# Antibody Fv designs against a TfoX N-terminal domain-containing protein

The target is a TfoX N-terminal domain-containing protein from Maricaulaceae.

Target sequence: MAYDPDLVDRMEAALVALGQRPERRRMFGGIALMIGGNMSFGTSRDELHVRVGPDQYVAALAKPGAREMDLTGRVMTGWVTVDGPSDLDDEALSAWAKMTTDFVTTLPVK

Starting Fv, numbered sequentially along each chain: VH: EVQLQQSGAELVKPGASVKLSCTASGFTITKHYMHWVKQRPEQGLEWIGRINPKDGKTKYDPKFQGKATITADTSSNSAYLQLSSLTSEDTAVYYCSRDDIVSPGVYWGQGTLVTVSA VL: DIQMTQSPSSLSASLGGKVTITCKASQDIFELLAWYQHKPGKGPRLLIHYASYLLPGIPSRFSGSGSGRDYSFSISNLEPEDIATYYCLQYFSSDTFGGGTKLEIK

The two are predicted to dock like this:
Amino acid sequence: MAYDPDLVDRMEAALVALGQRPERRRMFGGIALMIGGNMSFGTSRDELHVRVGPDQYVAALAKPGAREMDLTGRVMTGWVTVDGPSDLDDEALSAWAKMTTDFVTTLPVK
Amino acid sequence: EVQLQQSGAELVKPGASVKLSCTASGFTITKHYMHWVKQRPEQGLEWIGRINPKDGKTKYDPKFQGKATITADTSSNSAYLQLSSLTSEDTAVYYCSRDDIVSPGVYWGQGTLVTVSA
Amino acid sequence: DIQMTQSPSSLSASLGGKVTITCKASQDIFELLAWYQHKPGKGPRLLIHYASYLLPGIPSRFSGSGSGRDYSFSISNLEPEDIATYYCLQYFSSDTFGGGTKLEIK
Repeated sequence: MAYDPDLVDRMEAALVALGQRPERRRMFGGIALMIGGNMSFGTSRDELHVRVGPDQYVAALAKPGAREMDLTGRVMTGWVTVDGPSDLDDEALSAWAKMTTDFVTTLPVK
Repeated sequence: EVQLQQSGAELVKPGASVKLSCTASGFTITKHYMHWVKQRPEQGLEWIGRINPKDGKTKYDPKFQGKATITADTSSNSAYLQLSSLTSEDTAVYYCSRDDIVSPGVYWGQGTLVTVSA
Repeated sequence: DIQMTQSPSSLSASLGGKVTITCKASQDIFELLAWYQHKPGKGPRLLIHYASYLLPGIPSRFSGSGSGRDYSFSISNLEPEDIATYYCLQYFSSDTFGGGTKLEIK
């Protein structure tokens, strides 16, 4: 399985709890959640990919389990990867959902 | 204080090769991607490629495959650009730059002029 | 490969005026777009990253916007020191400069 469907349900619920209306999109071998046409966070295999933007990037990289995201052979500044996201409790997952929501809602709707 | 010091101007003949250097101070190159950029008069800026000095892995714009070779030497804290089979099209100023954490290159070398003349 | 189409290739404008430069990417670059100023004899100067974020020390008369494939850069209240060539750079996959815009002030 390219991703954990139960995790995607938890991610979606976290965004809905923040007042968002996420849409699922198949991306990069997994599922991404889109807010206004912009990727927020997604999961593939046993990784979570979180778009946090440039202002939160250094702080996000410093969080436990976070590392640089390298999708294209180039580090994607403003995104972090978190390993083992199915083991995150709901508070930790909601914290990532808040970080990505805080950034993505500043982007133009696509 | 972060600085990138590039080697001096080169006057070379067609068909020759040249190796340009970019020496870093104020940081350790193994922690950053290092880039090379070509600037010809009236042609604008062109990205040549980059190296991760930690593992030596490179990526090039397809236009420079076979023309450019980027290397790094961690002991001298330097990155290098070698250009082979020089032609008049290689006459340009060549810049090195370092990625920043949240942005592309803020730090640039002063540039090295390469002139290919018979 | 991601191609960047920058327009126009040159501009002429008056002091105190405003100019706008555009870049279009061949695919979504997820706002990983920068704007550089380049003057002869100097290395390029980063003005804006992540499409719209000014670097520290860059005057607020410089601005950037856009998303997806379509991006814009503007300079308001043009000053003589703004004479330069301006480039967009996508840094989502590899790096690709736009063709540049040469700005002259009359």

All structures and binding effects described here are computed predictions, not measurements.

## Design 1: VL F30L and Y50N

VL F30L and Y50N together are predicted to strengthen binding, and this design becomes the baseline. In CDR-L1, VL L30 keeps the backbone hydrogen bond to target R51 and the packing against W79, but gives up M27. In CDR-L2, VL N50 still rests on target P54, without tyrosine's hydrogen bond to R51 or contact with F103.

Elsewhere, VH V102 gains a backbone hydrogen bond to target T77 and VL L32 meets target M76, while VL Y53 leaves target D55. The smaller side chains may let neighbouring loops settle better.

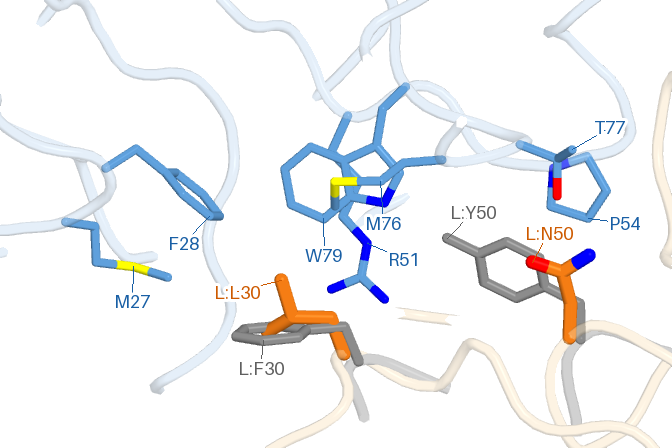
VL F30L and Y50N near target M27, R51, P54 and W79, with old side chains gray, new ones orange and target residues blue. Throughout, dashed lines are the polar contacts of just the one model drawn; only those that persist from model to model count as bonds in the text.

## Design 2: VH Y33V with VL L32F, F92E and D95N

Combining VH Y33V with VL L32F, F92E and D95N gives a large predicted loss. The complex has no reliable geometry, so only the old contacts are known. In the baseline, VH Y33 lies against target V75, VL L32 and F92 cover target M76, and VL D95 pairs with target R74. VL F92 also contacts target T72. Hydrophobic packing and a salt bridge are both at stake, and no single mutation can be blamed.

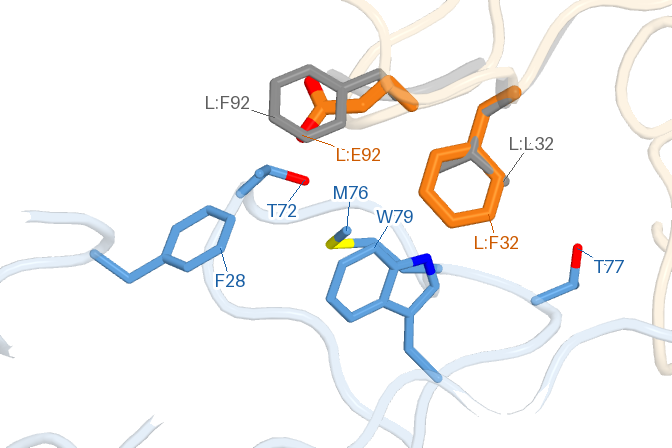
VL L32F and F92E laid onto the baseline pose near target F28, T72, M76 and W79.

## Design 3: VL L30H

With VL L30H, the modelled interaction gets much weaker and the binding mode becomes uncertain. Leucine and the original phenylalanine both sit against target W79, so a ring can fit here. Histidine's polarity is the likelier problem.

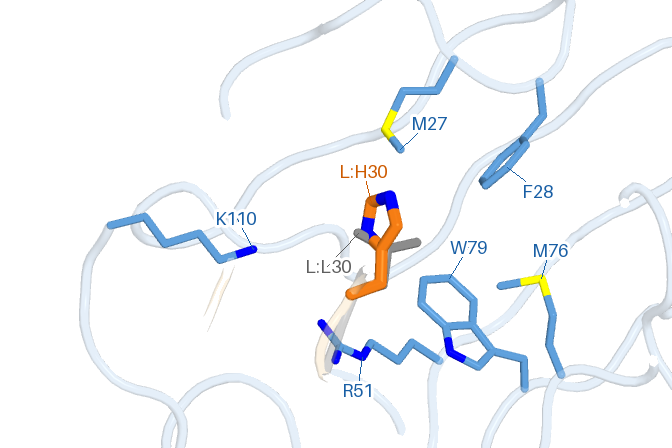
VL L30H overlaid on the baseline pose beside target M27, R51 and W79.

## Design 4: VL Y91D

VL Y91D is predicted to weaken binding sharply, leaving no dependable pose. This CDR-L3 tyrosine lies against target R74. Aspartate could in principle pair with arginine, but VH D99 and VL D95 already do so. Another acid may crowd their charges while removing useful aromatic surface.

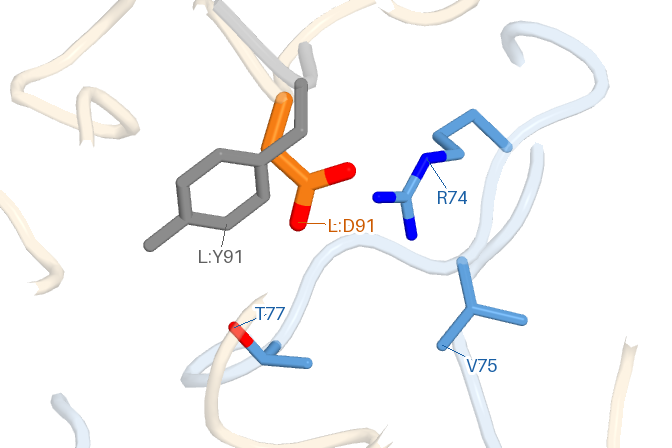
VL Y91D superimposed on the baseline pose near target R74, V75 and T77.

## Design 5: VL L30E

VL L30E produces a large predicted loss, and the Fv cannot be placed with confidence. Target R51 and K110 are nearby, but VL E31 already pairs with both. Position 30 appears better suited to covering target W79 with a nonpolar side chain than to supplying more charge.

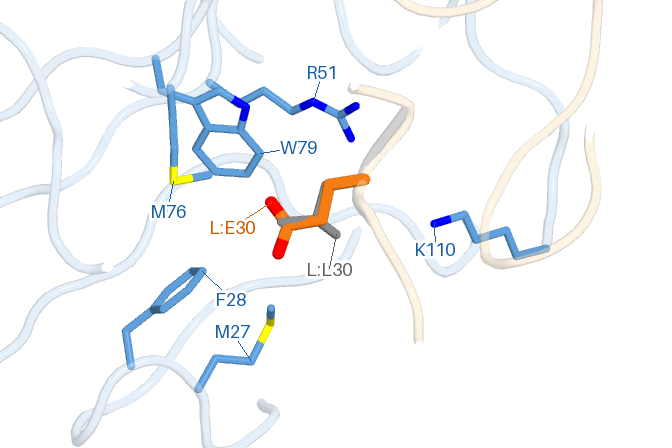
VL L30E laid onto the baseline pose among target R51, W79 and K110.

## Design 6: VL N50F

The modelled interaction gets far weaker with VL N50F, and no clear pose emerges. Asparagine sits against target P54, where phenylalanine adds bulk and offers no side-chain hydrogen bonding. Size alone is an incomplete explanation, since the starting tyrosine docks here, so some polarity may also matter.

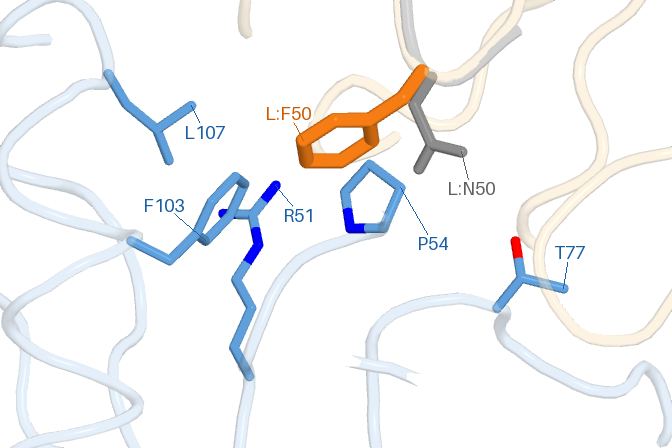
VL N50F overlaid on the baseline pose near target R51, P54, T77 and F103.

## Design 7: VH Y33D

VH Y33D is predicted to weaken binding greatly, with the docking left unresolved. The CDR-H1 tyrosine covers target V75. Aspartate probably forfeits that packing and brings a negative charge toward target D70.

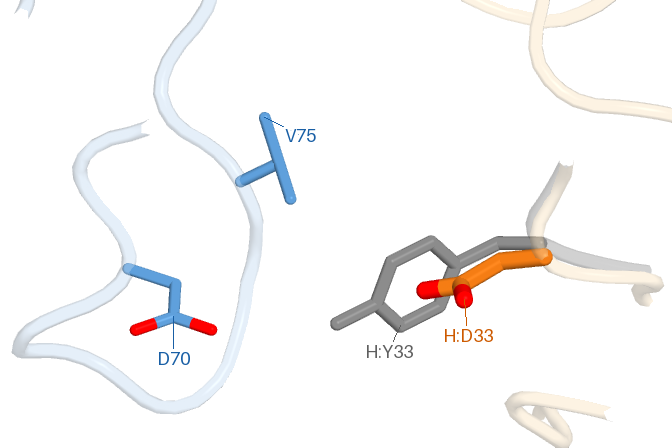
VH Y33D superimposed on the baseline pose beside target D70 and V75.

## Design 8: VH D99A

A large predicted loss follows VH D99A, along with an unreliable pose. Alanine cannot make the salt bridge from CDR-H3 to target R74. That pairing is probably an anchor, and retaining VL D95 does not compensate for it.

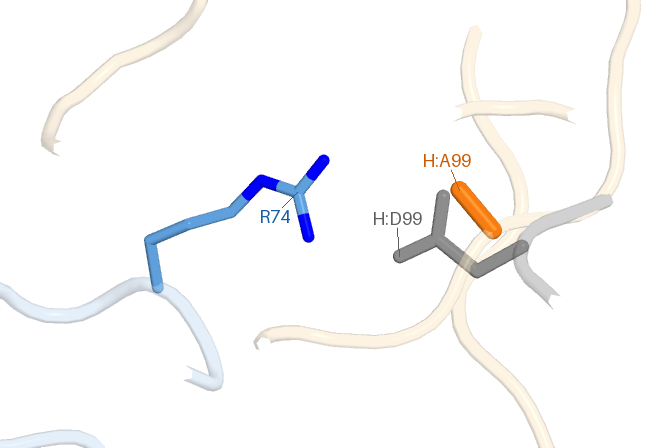
VH D99A laid onto the baseline pose next to target R74.

## Design 9: VL L30R and Y91G

Pairing VL L30R with Y91G makes the modelled interaction much weaker and leaves the orientation in doubt. Arginine replaces the leucine on target W79 and may be repelled by target R51 and K110. Glycine removes the ring that meets target R74. Either could account for the result.

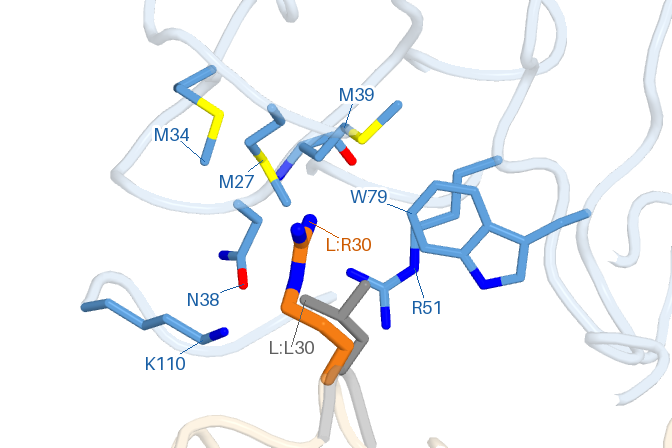
VL L30R overlaid on the baseline pose near target M27, R51, W79 and K110.

## Design 10: VL L30F, E31N, N50Y and S93A

VL L30F, E31N, N50Y and S93A together bring a large predicted loss. The pose shifts, and the restored VL aromatics regain target M27 and F103. However, VL N31 only grazes target R51 and L107, where glutamate makes salt bridges to R51 and K110. VL A93, like serine, contributes little contact, and VH V102 loses its hydrogen bond to target T77. The added packing seems a poor exchange for these polar interactions.

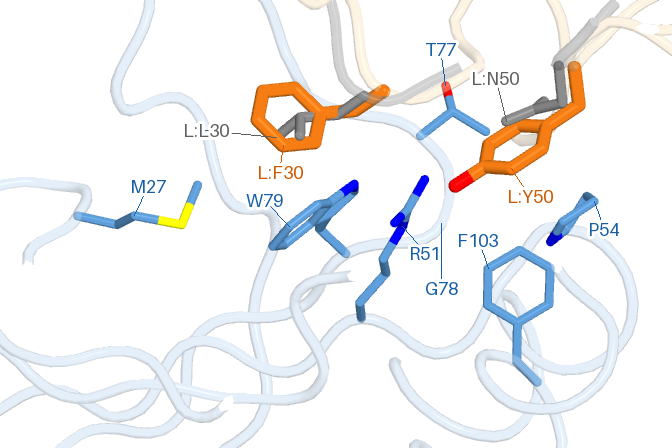
VL L30F and N50Y near target M27, R51, P54, W79 and F103.

## Design 11: VL E31N and L32F

VL E31N with L32F is predicted to weaken binding severely, and no trustworthy pose remains. Neutral asparagine cannot keep the salt bridges to target R51 and K110, while phenylalanine may crowd the place leucine occupies against target M76. Neither mutation is tested alone.

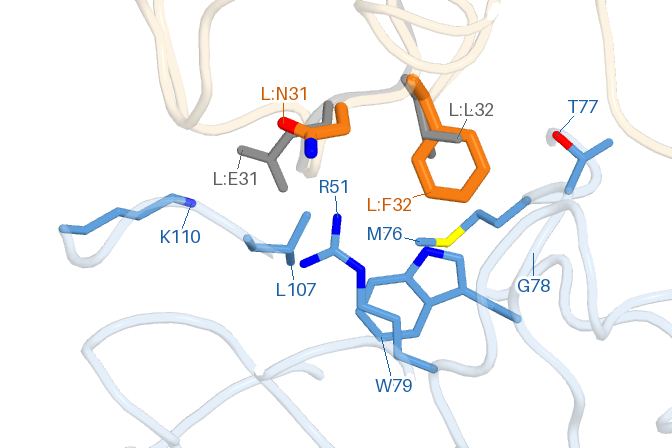
VL E31N and L32F superimposed on the baseline pose near target R51, M76, W79 and K110.

## Design 12: VL N50Y

On its own, VL N50Y makes the modelled interaction weaker. Tyrosine keeps the contact with target P54 and adds F103, but the backbone hydrogen bond from VH V102 to target T77 disappears. This isolates a benefit of VL N50 when leucine occupies position 30, perhaps because the smaller residue leaves room for CDR-H3 to approach.

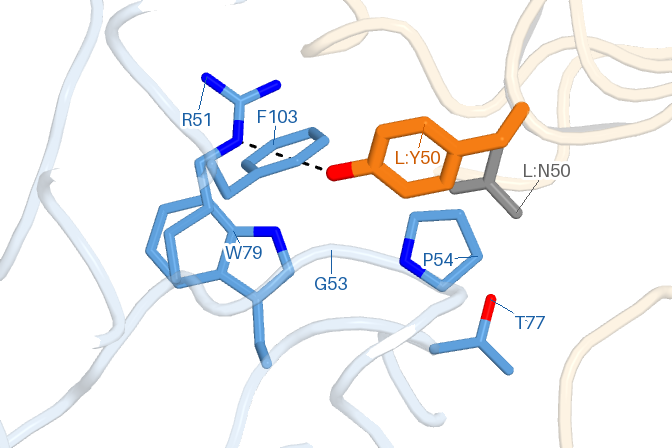
VL N50Y beside target R51, P54, T77 and F103.

## Design 13: VH P53R

VH P53R yields a predicted gain and joins the design 1 mutations in the baseline. Neither proline nor arginine makes a persistent target contact from this CDR-H2 position, so the contacts do not explain the result. Altered loop flexibility or longer-range electrostatics might contribute.

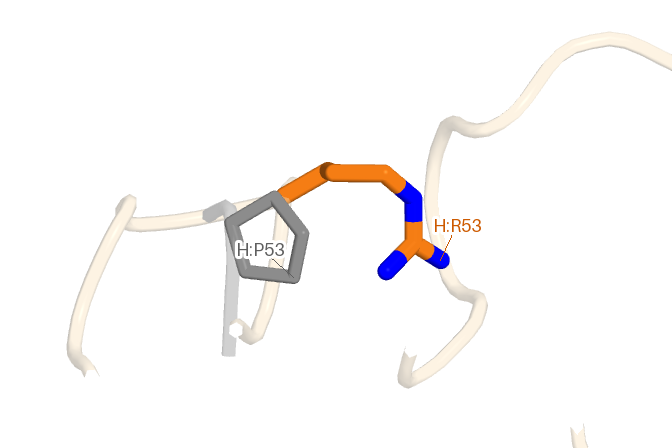
VH P53R, with no target residue close enough to be drawn.

## Design 14: VL H49N, Y91N, S93G and D95N

The combination of VL H49N, Y91N, S93G and D95N is predicted to weaken binding. In a shifted pose, framework residue VL N49 trades packing on target P54 for a hydrogen bond to T77. VL N91 stays against target R74 and gains a backbone hydrogen bond to T72, which VL G93 only brushes. VL N95 replaces the salt bridge to target R74 with hydrogen bonds to that residue and the T72 backbone.

VH K31, Y33 and H35 newly engage target E68, D70 and R74, respectively. Meanwhile, VH I101 leaves target Y57, VL N50 leaves target P54, and VL F92 loses its hydrogen bond to target T72. The new contacts apparently do not repay the lost packing and charge pairing.

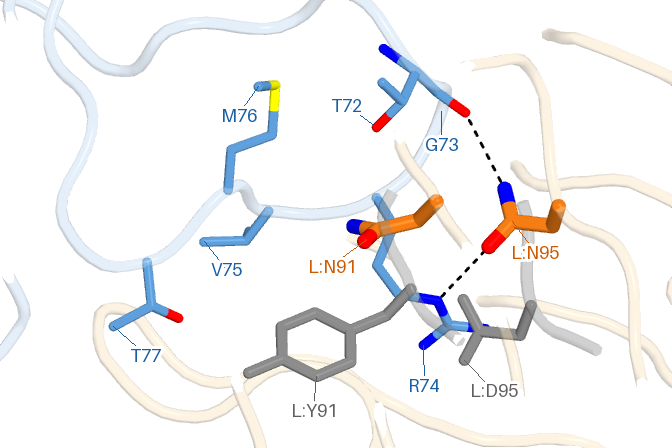
VL Y91N and D95N near target T72, G73, R74 and V75.

## Design 15: VH I101V and S103A

VH I101V plus S103A gives a predicted loss. Both lie in CDR-H3, where valine still meets target Y57 and alanine, like serine, only skims target T77. VL Y53 even regains target D55. The contacts offer no clear cause, although valine may fill the space less completely.

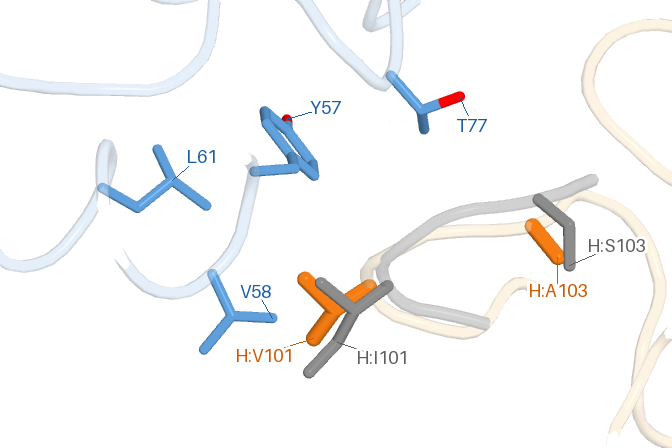
VH I101V and S103A near target Y57, V58, L61 and T77.

## Design 16: VL Y53F and D95E

VL Y53F and D95E leave predicted binding essentially unchanged and are not carried forward. Phenylalanine keeps target P54 and adds F103, while glutamate preserves the salt bridge to target R74. Retaining the ring and the charge appears sufficient, although opposing effects could cancel.

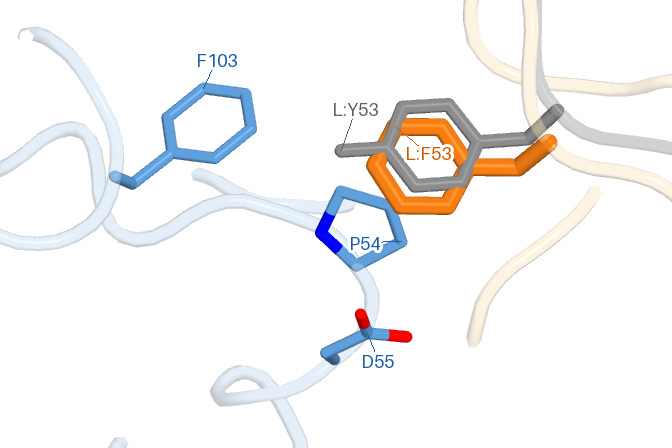
VL Y53F beside target P54, D55 and F103.

## Design 17: VH R50S, S103A and G105L with VL S93P

With VH R50S, S103A and G105L plus VL S93P, the modelled interaction gets stronger, making this the baseline. VL P93 packs against target T72 and forms a backbone hydrogen bond to it, where serine makes only glancing contact. Proline may help hold CDR-L3 in a suitable shape. VH S50 gives up arginine's hydrogen bond to the target G73 backbone, while VH A103 and L105 only brush target T77 and R74, respectively.

Nearby, VH K54 gains a salt bridge to target D70, VH K59 bonds to the target T72 backbone, and VL Y53 reaches target D55. VH V102 leaves target Y57, VL Y91 leaves target R74, and VL F92 loses its hydrogen bond to target T72. The credit belongs to the combination.

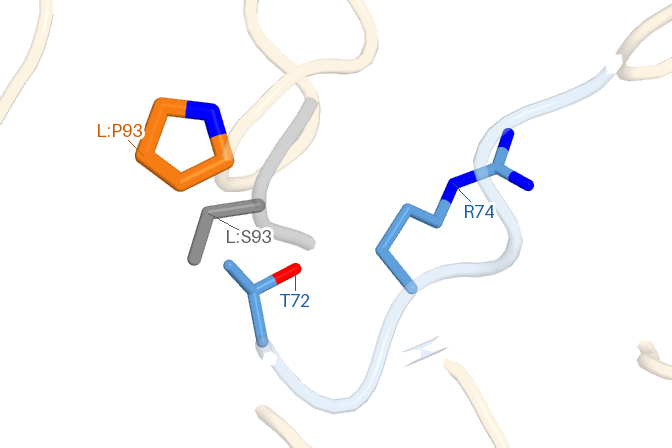
VL S93P next to target T72 and R74.

## The resulting Fv

Design 17 is the best overall, with a confidently modelled interface and a large predicted gain over the start. It carries VH R50S, P53R, S103A and G105L, and VL F30L, Y50N and S93P.

Final sequences: VH: EVQLQQSGAELVKPGASVKLSCTASGFTITKHYMHWVKQRPEQGLEWIGSINRKDGKTKYDPKFQGKATITADTSSNSAYLQLSSLTSEDTAVYYCSRDDIVAPLVYWGQGTLVTVSA VL: DIQMTQSPSSLSASLGGKVTITCKASQDILELLAWYQHKPGKGPRLLIHNASYLLPGIPSRFSGSGSGRDYSFSISNLEPEDIATYYCLQYFPSDTFGGGTKLEIK

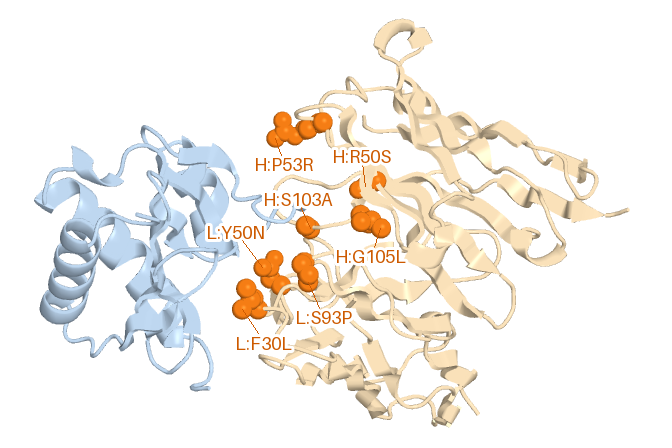
The final complex, with the target pale blue, the Fv pale orange and side chains that differ from the start as orange spheres.

## What the target wants from a binder

The predictions favor acids at VH 99 and VL 95 for target R74, and at VL 28 and 31 for target K110, with VL E31 also engaging target R51. In the final model, VH R53 and K54 pair with target E68 and D70, although VH K54 also lies near the like-charged target R67.

Packing relies on nonpolar surface: VL L30 on target W79, VL L32 and F92 on target M76, and VH I101 on target V58 and L61. VH Y33 covers target V75 and hydrogen-bonds to D70, while a ring at VL 53 meets target P54. Small, polar VL N50 is favored there too, and both it and the VH V102 backbone bond to target T77. VL P93 suits target T72, though it is never tested alone.

The predictions argue against polar or charged residues at VL 30, aromatics at VL 50, aspartate at VH 33 or VL 91, and removing the acid at VH 99. VL E31N and L32F also merit caution, although their predicted losses come only from combinations.